A leucine sits just short of the end of the target, a phage tail assembly protein from Bilophila, and both helices of a 68-residue minibinder reach it in the starting model. All structures and outcomes here are computed rather than measured, so every statement about binding is a prediction.

Target sequence, possibly a single domain of the protein: MEPIRVKLDYPYDYQGELHEEMVISRRPRVSDQLAAGRAGKDAATQEIALLANLCGVAPEALHEMDMADYGKLQKVLQTFLS

Starting binder: SSEEAEAILKFLLQQLQFVVRNPEPGSEEKIEKLMRMIRETAESSGKEELARKMFEEVRKVMEELARQ

In silico complex, binder last:
Amino acid sequence: MEPIRVKLDYPYDYQGELHEEMVISRRPRVSDQLAAGRAGKDAATQEIALLANLCGVAPEALHEMDMADYGKLQKVLQTFLS
Amino acid sequence: SSEEAEAILKFLLQQLQFVVRNPEPGSEEKIEKLMRMIRETAESSGKEELARKMFEEVRKVMEELARQ
């Protein structure tokens, strides 16, 4: 698939790196959801783990993201339903 | 397998809850599609009870949003 680039409205620093966009370069597989399920018992932790894996970042890197930008990532997950 | 079916159902539930909480034009069609996908996955894997619990959870969210 063509990579999906999500420009952040609120860029942020994490461990000395400025994040201005998130790139999702592949569709999630069942194995990705299984791995996300092992990250924690609550749905929010699992979703963050899934998105972080698809973006190629640590889950902790998403903790600093603005909620509006996180919503953009959630919308990308919707596009994988088809 | 049972784990794989459950993983698929959890992903579909996450999407359904997001659409319900963030309605846009066309959301009704997406909700219907997601509910159908959950039912079909559950029926093919023997997880109908899990699907019923998932739909009850979504119904409660919809009722809460309707009271706002």

That leucine is target Leu81. The binder's first helix lies across the site, with Glu3, Glu4, Ala7 and Ile8 over target Val30, Gln33 and Leu34. Further along, binder Phe11 meets target Gln33 and Leu50, binder Gln15 hydrogen-bonds to target Gln78, and binder Phe18 rests against target Gln74, Lys75 and Gln78. Glu24, in a binder loop, forms a salt bridge with target Lys75. Each round applies substitutions to the running best and is compared with it.

## Round 1: position 34

Leu34Phe, in the binder's second helix, is computed to be strongly unfavorable. The leucine leans on target Leu81, while the variant has no reliable placement on the target. A rigid aromatic ring may be too bulky for this spot.

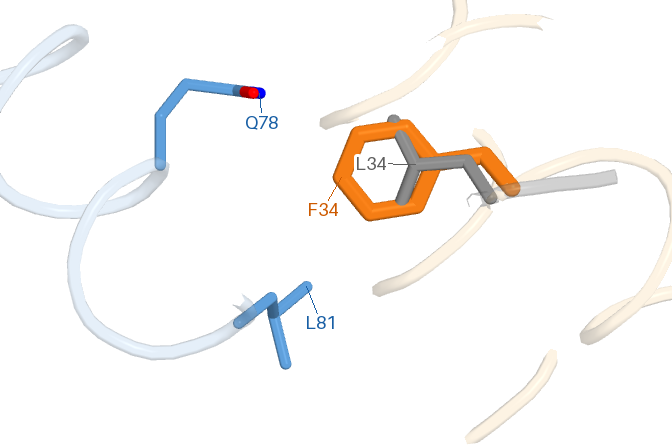
Leu34Phe near target Gln78 and Leu81, with the old side chain in gray, the new one in orange and target residues in blue. The close-ups each come from a single predicted structure, whose polar contacts are dashed; a bond that most other predictions lack is treated as absent in the text.

## Round 2: position 18

Phe18His also comes out as strongly unfavorable. The phenylalanine lies along target Gln74, Lys75 and Gln78, and with histidine the complex cannot be modelled with confidence. Those polar residues have hydrocarbon stems, which a smaller, more polar ring probably covers less well.

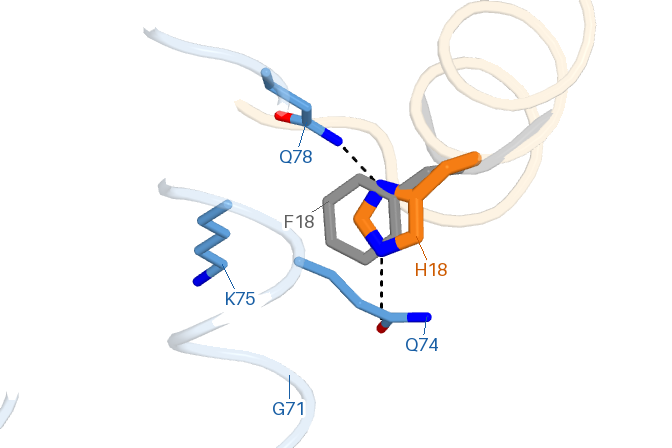
Phe18His beside target Gly71, Gln74, Lys75 and Gln78.

## Round 3: position 10

Lys10Asn, in the first helix, is computed to be favorable and enters the running best. Both side chains only graze target Gln33 and Gln46, so the contacts do not explain the gain.

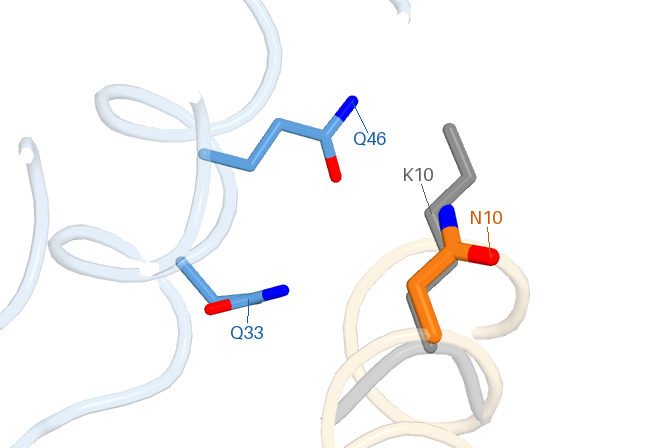
Lys10Asn with target Gln33 and Gln46.

## Round 4: positions 4 and 14

For Glu4Ile + Gln14Tyr, the computed effect is strongly unfavorable. Binder Glu4 sits against target Val30, and binder Gln14 skims target Gln33, Ala43, Gln46 and Glu47. The variant yields no dependable bound arrangement, and either substitution could be responsible.

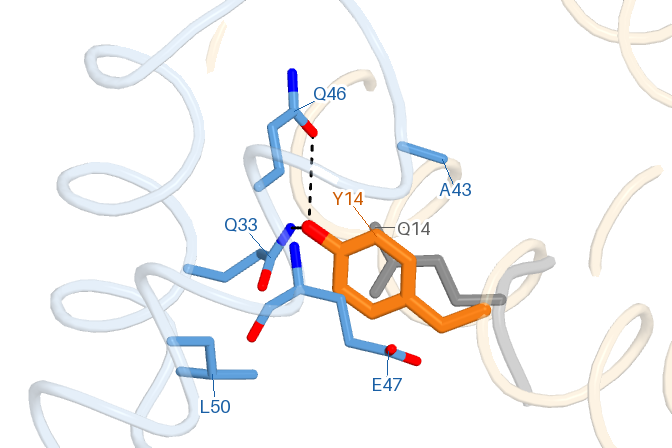
Gln14Tyr among target Gln33, Ala43, Gln46, Glu47 and Leu50.

## Round 5: position 18

Phe18Ile is computed to be strongly unfavorable. The ring's contacts with target Gln74, Lys75 and Gln78 give way to an uncertain placement of the whole binder. Isoleucine is hydrophobic but short and branched, which suggests that shape matters here as well.

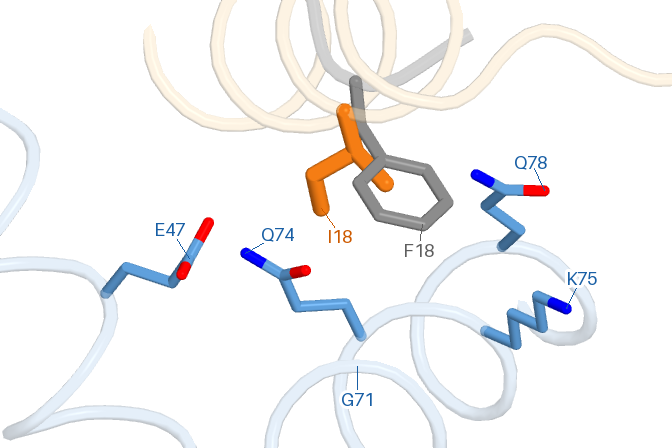
Phe18Ile with target Glu47, Gly71, Gln74, Lys75 and Gln78.

## Round 6: positions 18 and 34

Together, Phe18Tyr + Leu34Trp are predicted to be strongly unfavorable. The tyrosine keeps the phenylalanine's partners, and the tryptophan still reaches target Leu81. However, binder Glu4 and Ile8 move from target Val30 to target Leu34, and binder Ala7 trades packing against target Gln33 for a backbone hydrogen bond.

The added bulk may displace the first helix. That would fit round 1, although neither substitution is tested alone.

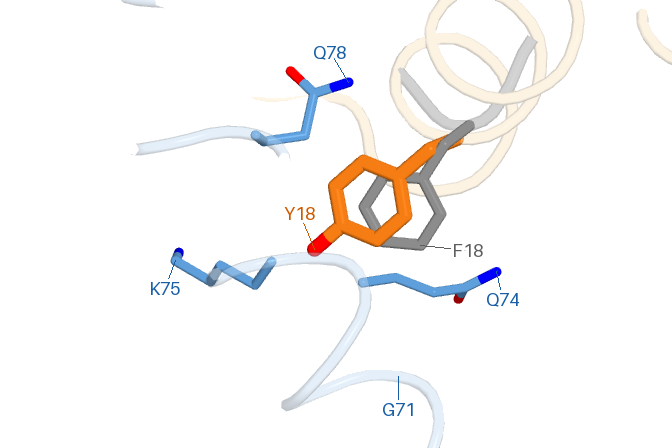
Phe18Tyr beside target Gly71, Gln74, Lys75 and Gln78.

## Round 7: position 7

The computed verdict on Ala7Glu is strongly unfavorable. The alanine's methyl group nestles against target Gln33 and Leu34, and the glutamate variant finds no convincing fit. There is probably too little room for a longer side chain, especially a charged one that needs water around it.

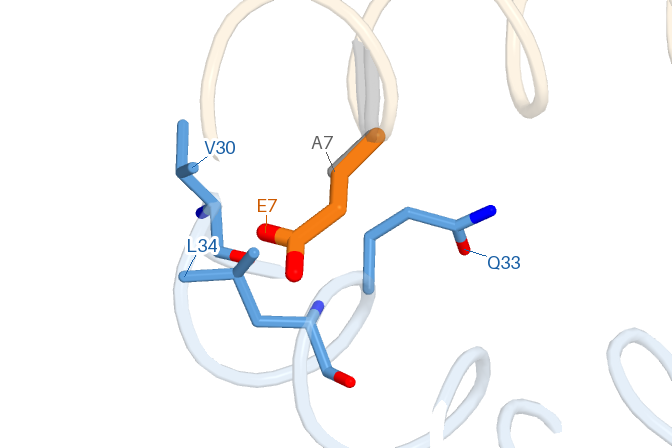
Ala7Glu, laid onto the earlier design's pose, with target Val30, Gln33 and Leu34.

## Round 8: position 14

Gln14Met is computed to be neutral and is not carried forward. Where the glutamine only brushes the target, methionine settles against target Glu47, and binder Gln15 picks up target Leu77. This extra packing brings no clear predicted benefit.

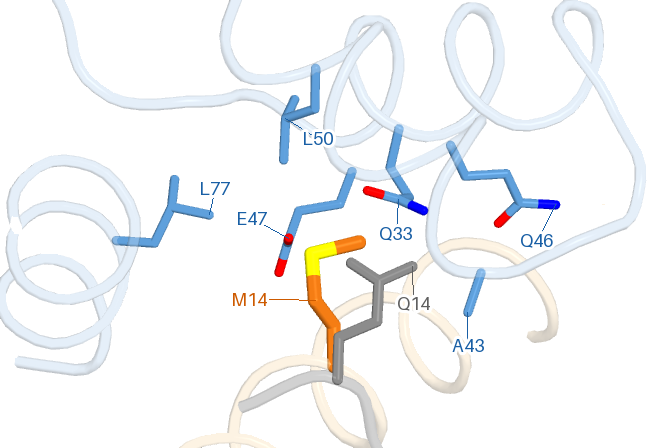
Gln14Met among target Gln33, Ala43, Gln46, Glu47, Leu50 and Leu77.

## Round 9: position 34

With Leu34Ile, the computed change is favorable, and it joins Asn10 in the running best. Target Leu81 is the partner before and after, so no new contact accounts for the gain. Isoleucine has leucine's volume but branches closer to the backbone, and may fit more snugly while avoiding the bulk of a ring.

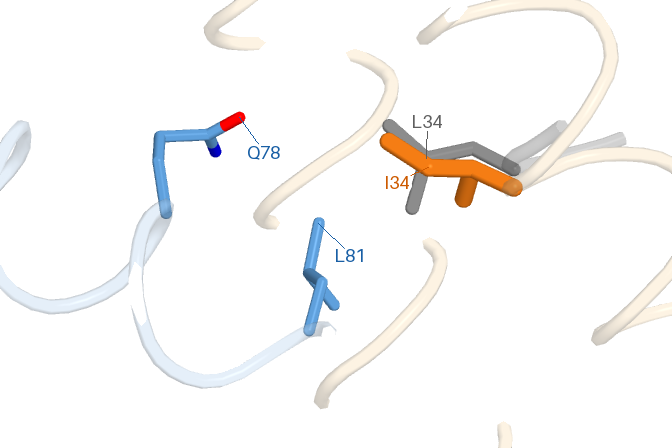
Leu34Ile near target Gln78 and Leu81.

## Round 10: position 18

Phe18Ile, now alongside Ile34, is again computed to be strongly unfavorable. This time the complex can be modelled: isoleucine touches target Gln74 and Gln78 but misses Lys75, and binder Gln15 loses its hydrogen bonds to target Gln78. Binder Phe11, Gln14 and Gln15 gain packing with target Pro28, Glu47 and Leu77 respectively, which apparently does not compensate.

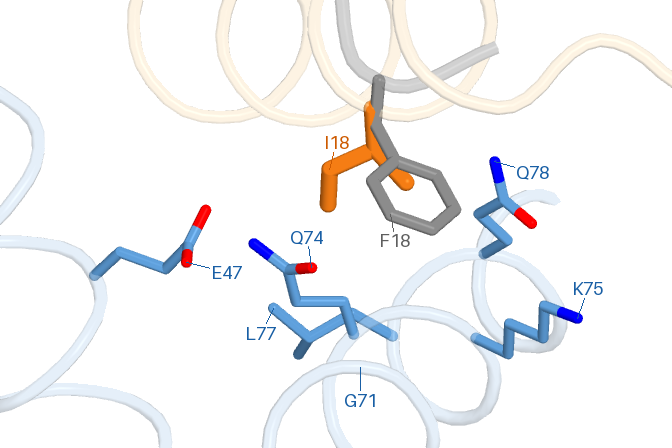
Phe18Ile with target Glu47, Gly71, Gln74, Lys75, Leu77 and Gln78.

## Round 11: positions 14 and 15

The pair Gln14Met + Gln15Val is computed to be favorable, and both stay in the running best. Methionine goes beyond the glutamine's glancing contacts to lie against target Glu47, Leu50 and Leu77. Valine gives up the hydrogen bonds to target Gln78 and fits against target Leu77, Gln78 and Leu81. Binder Phe11 adds target Pro28 and Leu77, while binder Val19 reaches target Gln78.

A more continuous hydrophobic patch around target Leu77 is the likely explanation. Methionine alone is neutral in round 8, on an earlier background, which points to the valine or to the combination.

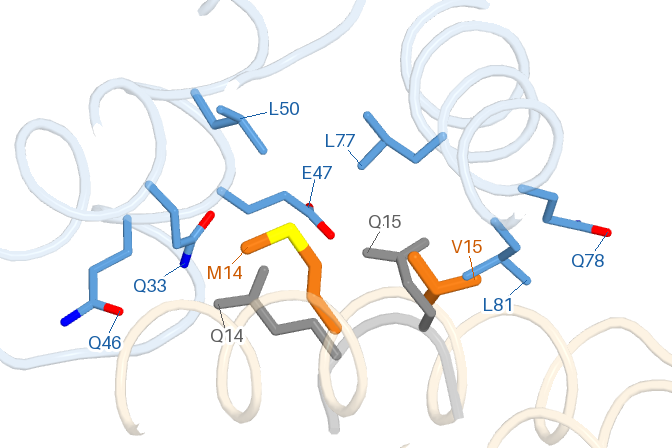
Gln14Met + Gln15Val with target Gln33, Gln46, Glu47, Leu50, Leu77, Gln78 and Leu81.

## Round 12: position 18

Phe18Leu gives a strongly unfavorable prediction. Leucine keeps target Gln74 and Gln78 but exchanges Lys75 for Leu77. Meanwhile binder Phe11, Met14 and Val15 all lose target Leu77, with Phe11 and Leu12 now meeting target Leu81 and Met14 meeting target Gln46. The flat ring seems to hold the helix in a position that these aliphatic replacements cannot maintain.

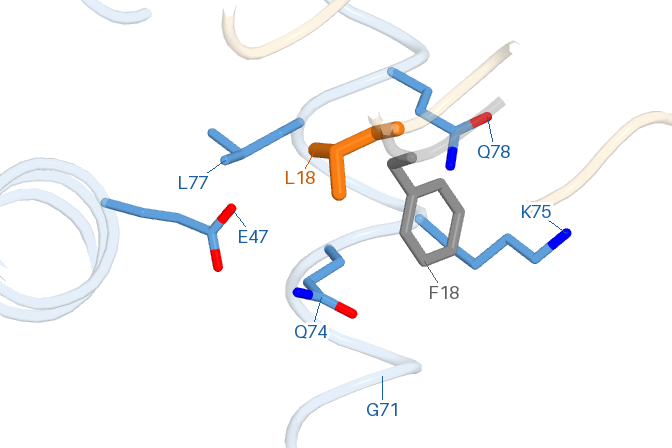
Phe18Leu with target Glu47, Gly71, Gln74, Lys75, Leu77 and Gln78.

## Round 13: position 15

Val15Glu is computed to be strongly unfavorable. Glutamate retains the valine's partners and adds hydrogen bonds to target Gln78, but binder Phe11 loses target Pro28 and Leu77, and binder Met14 loses target Leu50. The hydrogen bonds probably cannot repay the cost of looser packing and a charge lodged between leucines.

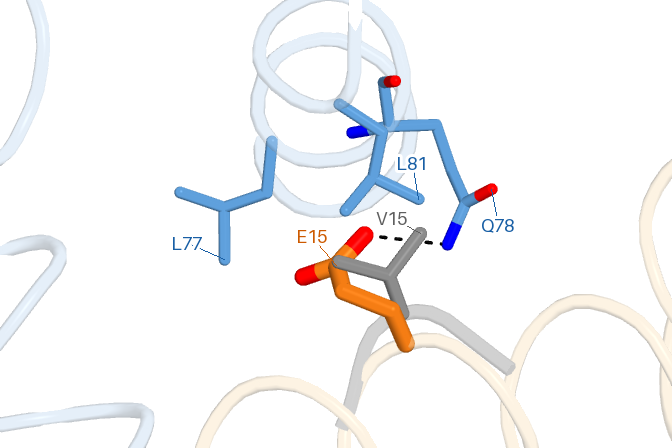
Val15Glu against target Leu77, Gln78 and Leu81.

## Round 14: position 7

Ala7Asn is strongly unfavorable in the computation. The alanine's close fit against target Gln33 and Leu34 is replaced by no trustworthy arrangement. Since uncharged asparagine fares as poorly as glutamate, size or polarity is a likelier obstacle than charge alone.

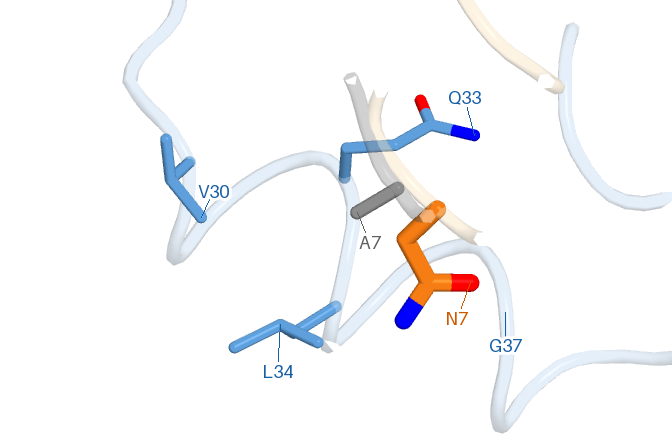
Ala7Asn near target Val30, Gln33, Leu34 and Gly37.

## Round 15: position 4

Glu4Gly leaves the prediction essentially unchanged and is not kept. Glycine scarcely reaches target Val30, the glutamate's partner, and binder Ile8 loses that residue too, while binder Asn10 gains target Gln33. The glutamate's contact appears dispensable.

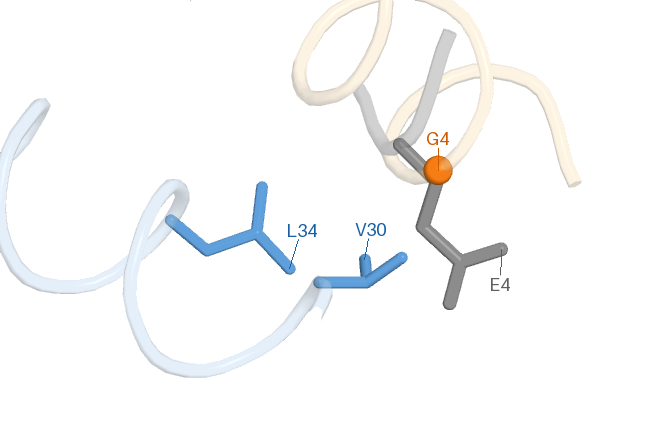
Glu4Gly with target Val30 and Leu34.

## Round 16: position 4

Glu4Trp is computed to be unfavorable. Tryptophan keeps the contact with target Val30 and extends to target Leu34, so the contacts alone do not explain the decline. Covering more hydrophobic surface at this end of the helix is no guarantee of a predicted gain.

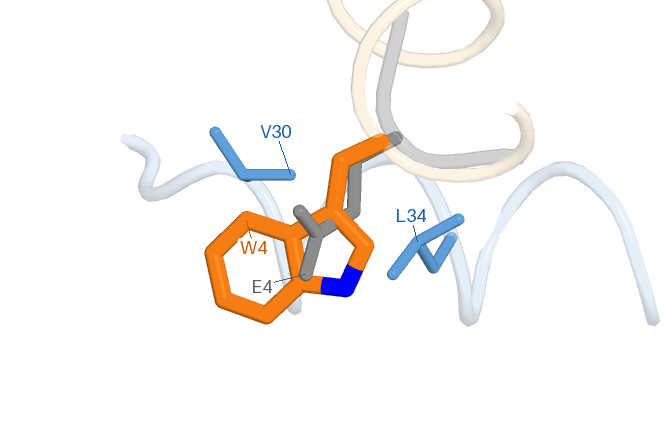
Glu4Trp with target Val30 and Leu34.

## Round 17: position 11

For Phe11Gln, the prediction is strongly unfavorable. The phenylalanine spans target Pro28, Gln33, Leu50 and Leu77, and without it the binder has no well-defined position. A flexible polar amide presumably cannot fill this largely hydrophobic hollow.

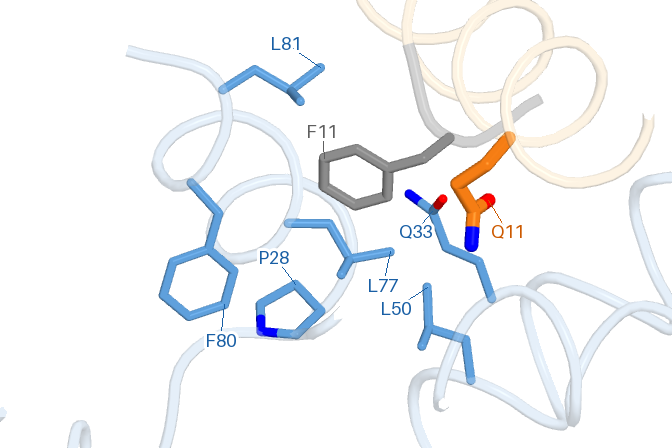
Phe11Gln among target Pro28, Gln33, Leu50, Leu77, Phe80 and Leu81.

## Round 18: positions 14 and 18

Met14Arg + Phe18Ile is computed to be strongly unfavorable. Arginine forms a salt bridge with target Glu47 but gives up the methionine's contacts with Leu50 and Leu77. Isoleucine keeps target Gln74 and trades Lys75 and Gln78 for Leu77. Binder Phe11 loses target Leu77, and binder Asn22 gains target Lys75.

Phe18Ile is strongly unfavorable by itself, so the arginine's own effect is unknown. Its salt bridge does not rescue the pair.

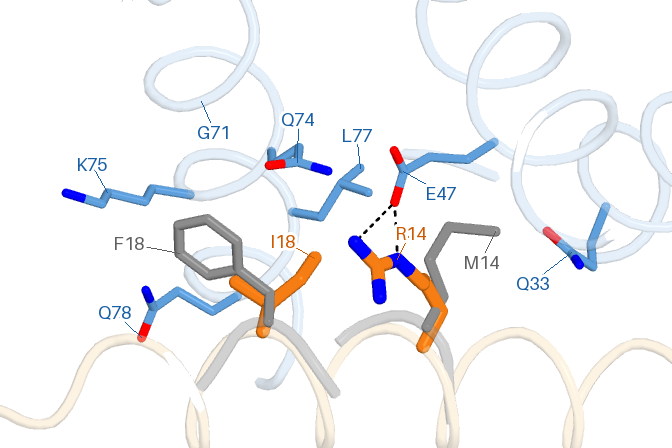
Met14Arg + Phe18Ile with target Gln33, Glu47, Gly71, Gln74, Lys75, Leu77 and Gln78.

## Round 19: position 33

Lys33Glu, in the second helix, is computed to be neutral, and the running best stands. The lysine lightly touches target Leu81 and Ser82, whereas glutamate makes no lasting contact. Target Gln78 loses its packing with binder Phe18 and a hydrogen bond from binder Lys30, at no evident cost.

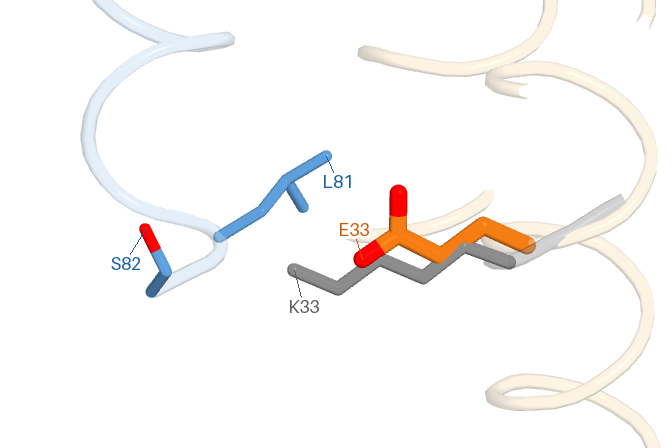
Lys33Glu near target Leu81 and Ser82.

## What the target wants

The best design overall carries Lys10Asn + Gln14Met + Gln15Val + Leu34Ile. It is computed to be far more favorable than the start, with a confidently modelled interface.

Final binder: SSEEAEAILNFLLMVLQFVVRNPEPGSEEKIEKIMRMIRETAESSGKEELARKMFEEVRKVMEELARQ

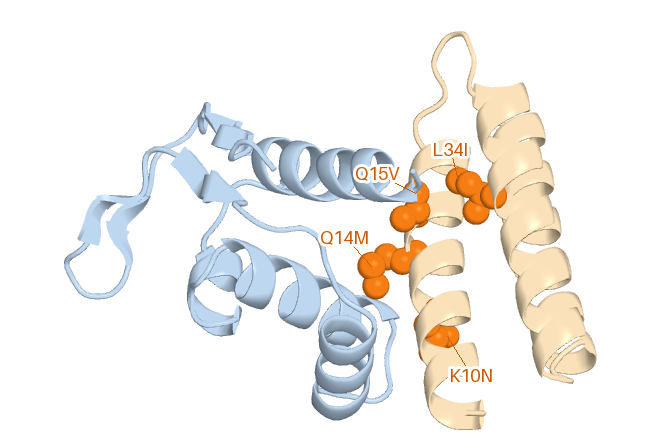
The final complex, with the target in pale blue, the binder in pale orange and the side chains that differ from the start as orange spheres.

The predictions favor a hydrophobic strip on the binder's first helix, centered on target Leu50, Leu77 and Leu81. Phenylalanine at binder position 11 fills the hollow beside target Pro28, and phenylalanine at 18 covers the stems of target Gln74, Lys75 and Gln78. Between them, methionine at 14 with valine at 15 is preferred to the original glutamines. Position 7 suits a small alanine, and position 34 a compact isoleucine against target Leu81.

At the margins, asparagine is favored over lysine at binder position 10 for reasons that remain unclear, while positions 4 and 33 tolerate some change. The salt bridge from binder Glu24 to target Lys75 is present in both the starting and final models but is untested.

The predictions argue against replacing either phenylalanine, putting larger polar residues at 7, placing glutamate at 15, or adding aromatic bulk at 4 or 34. In these models, a new hydrogen bond or salt bridge is a poor exchange for close packing at the center of the site.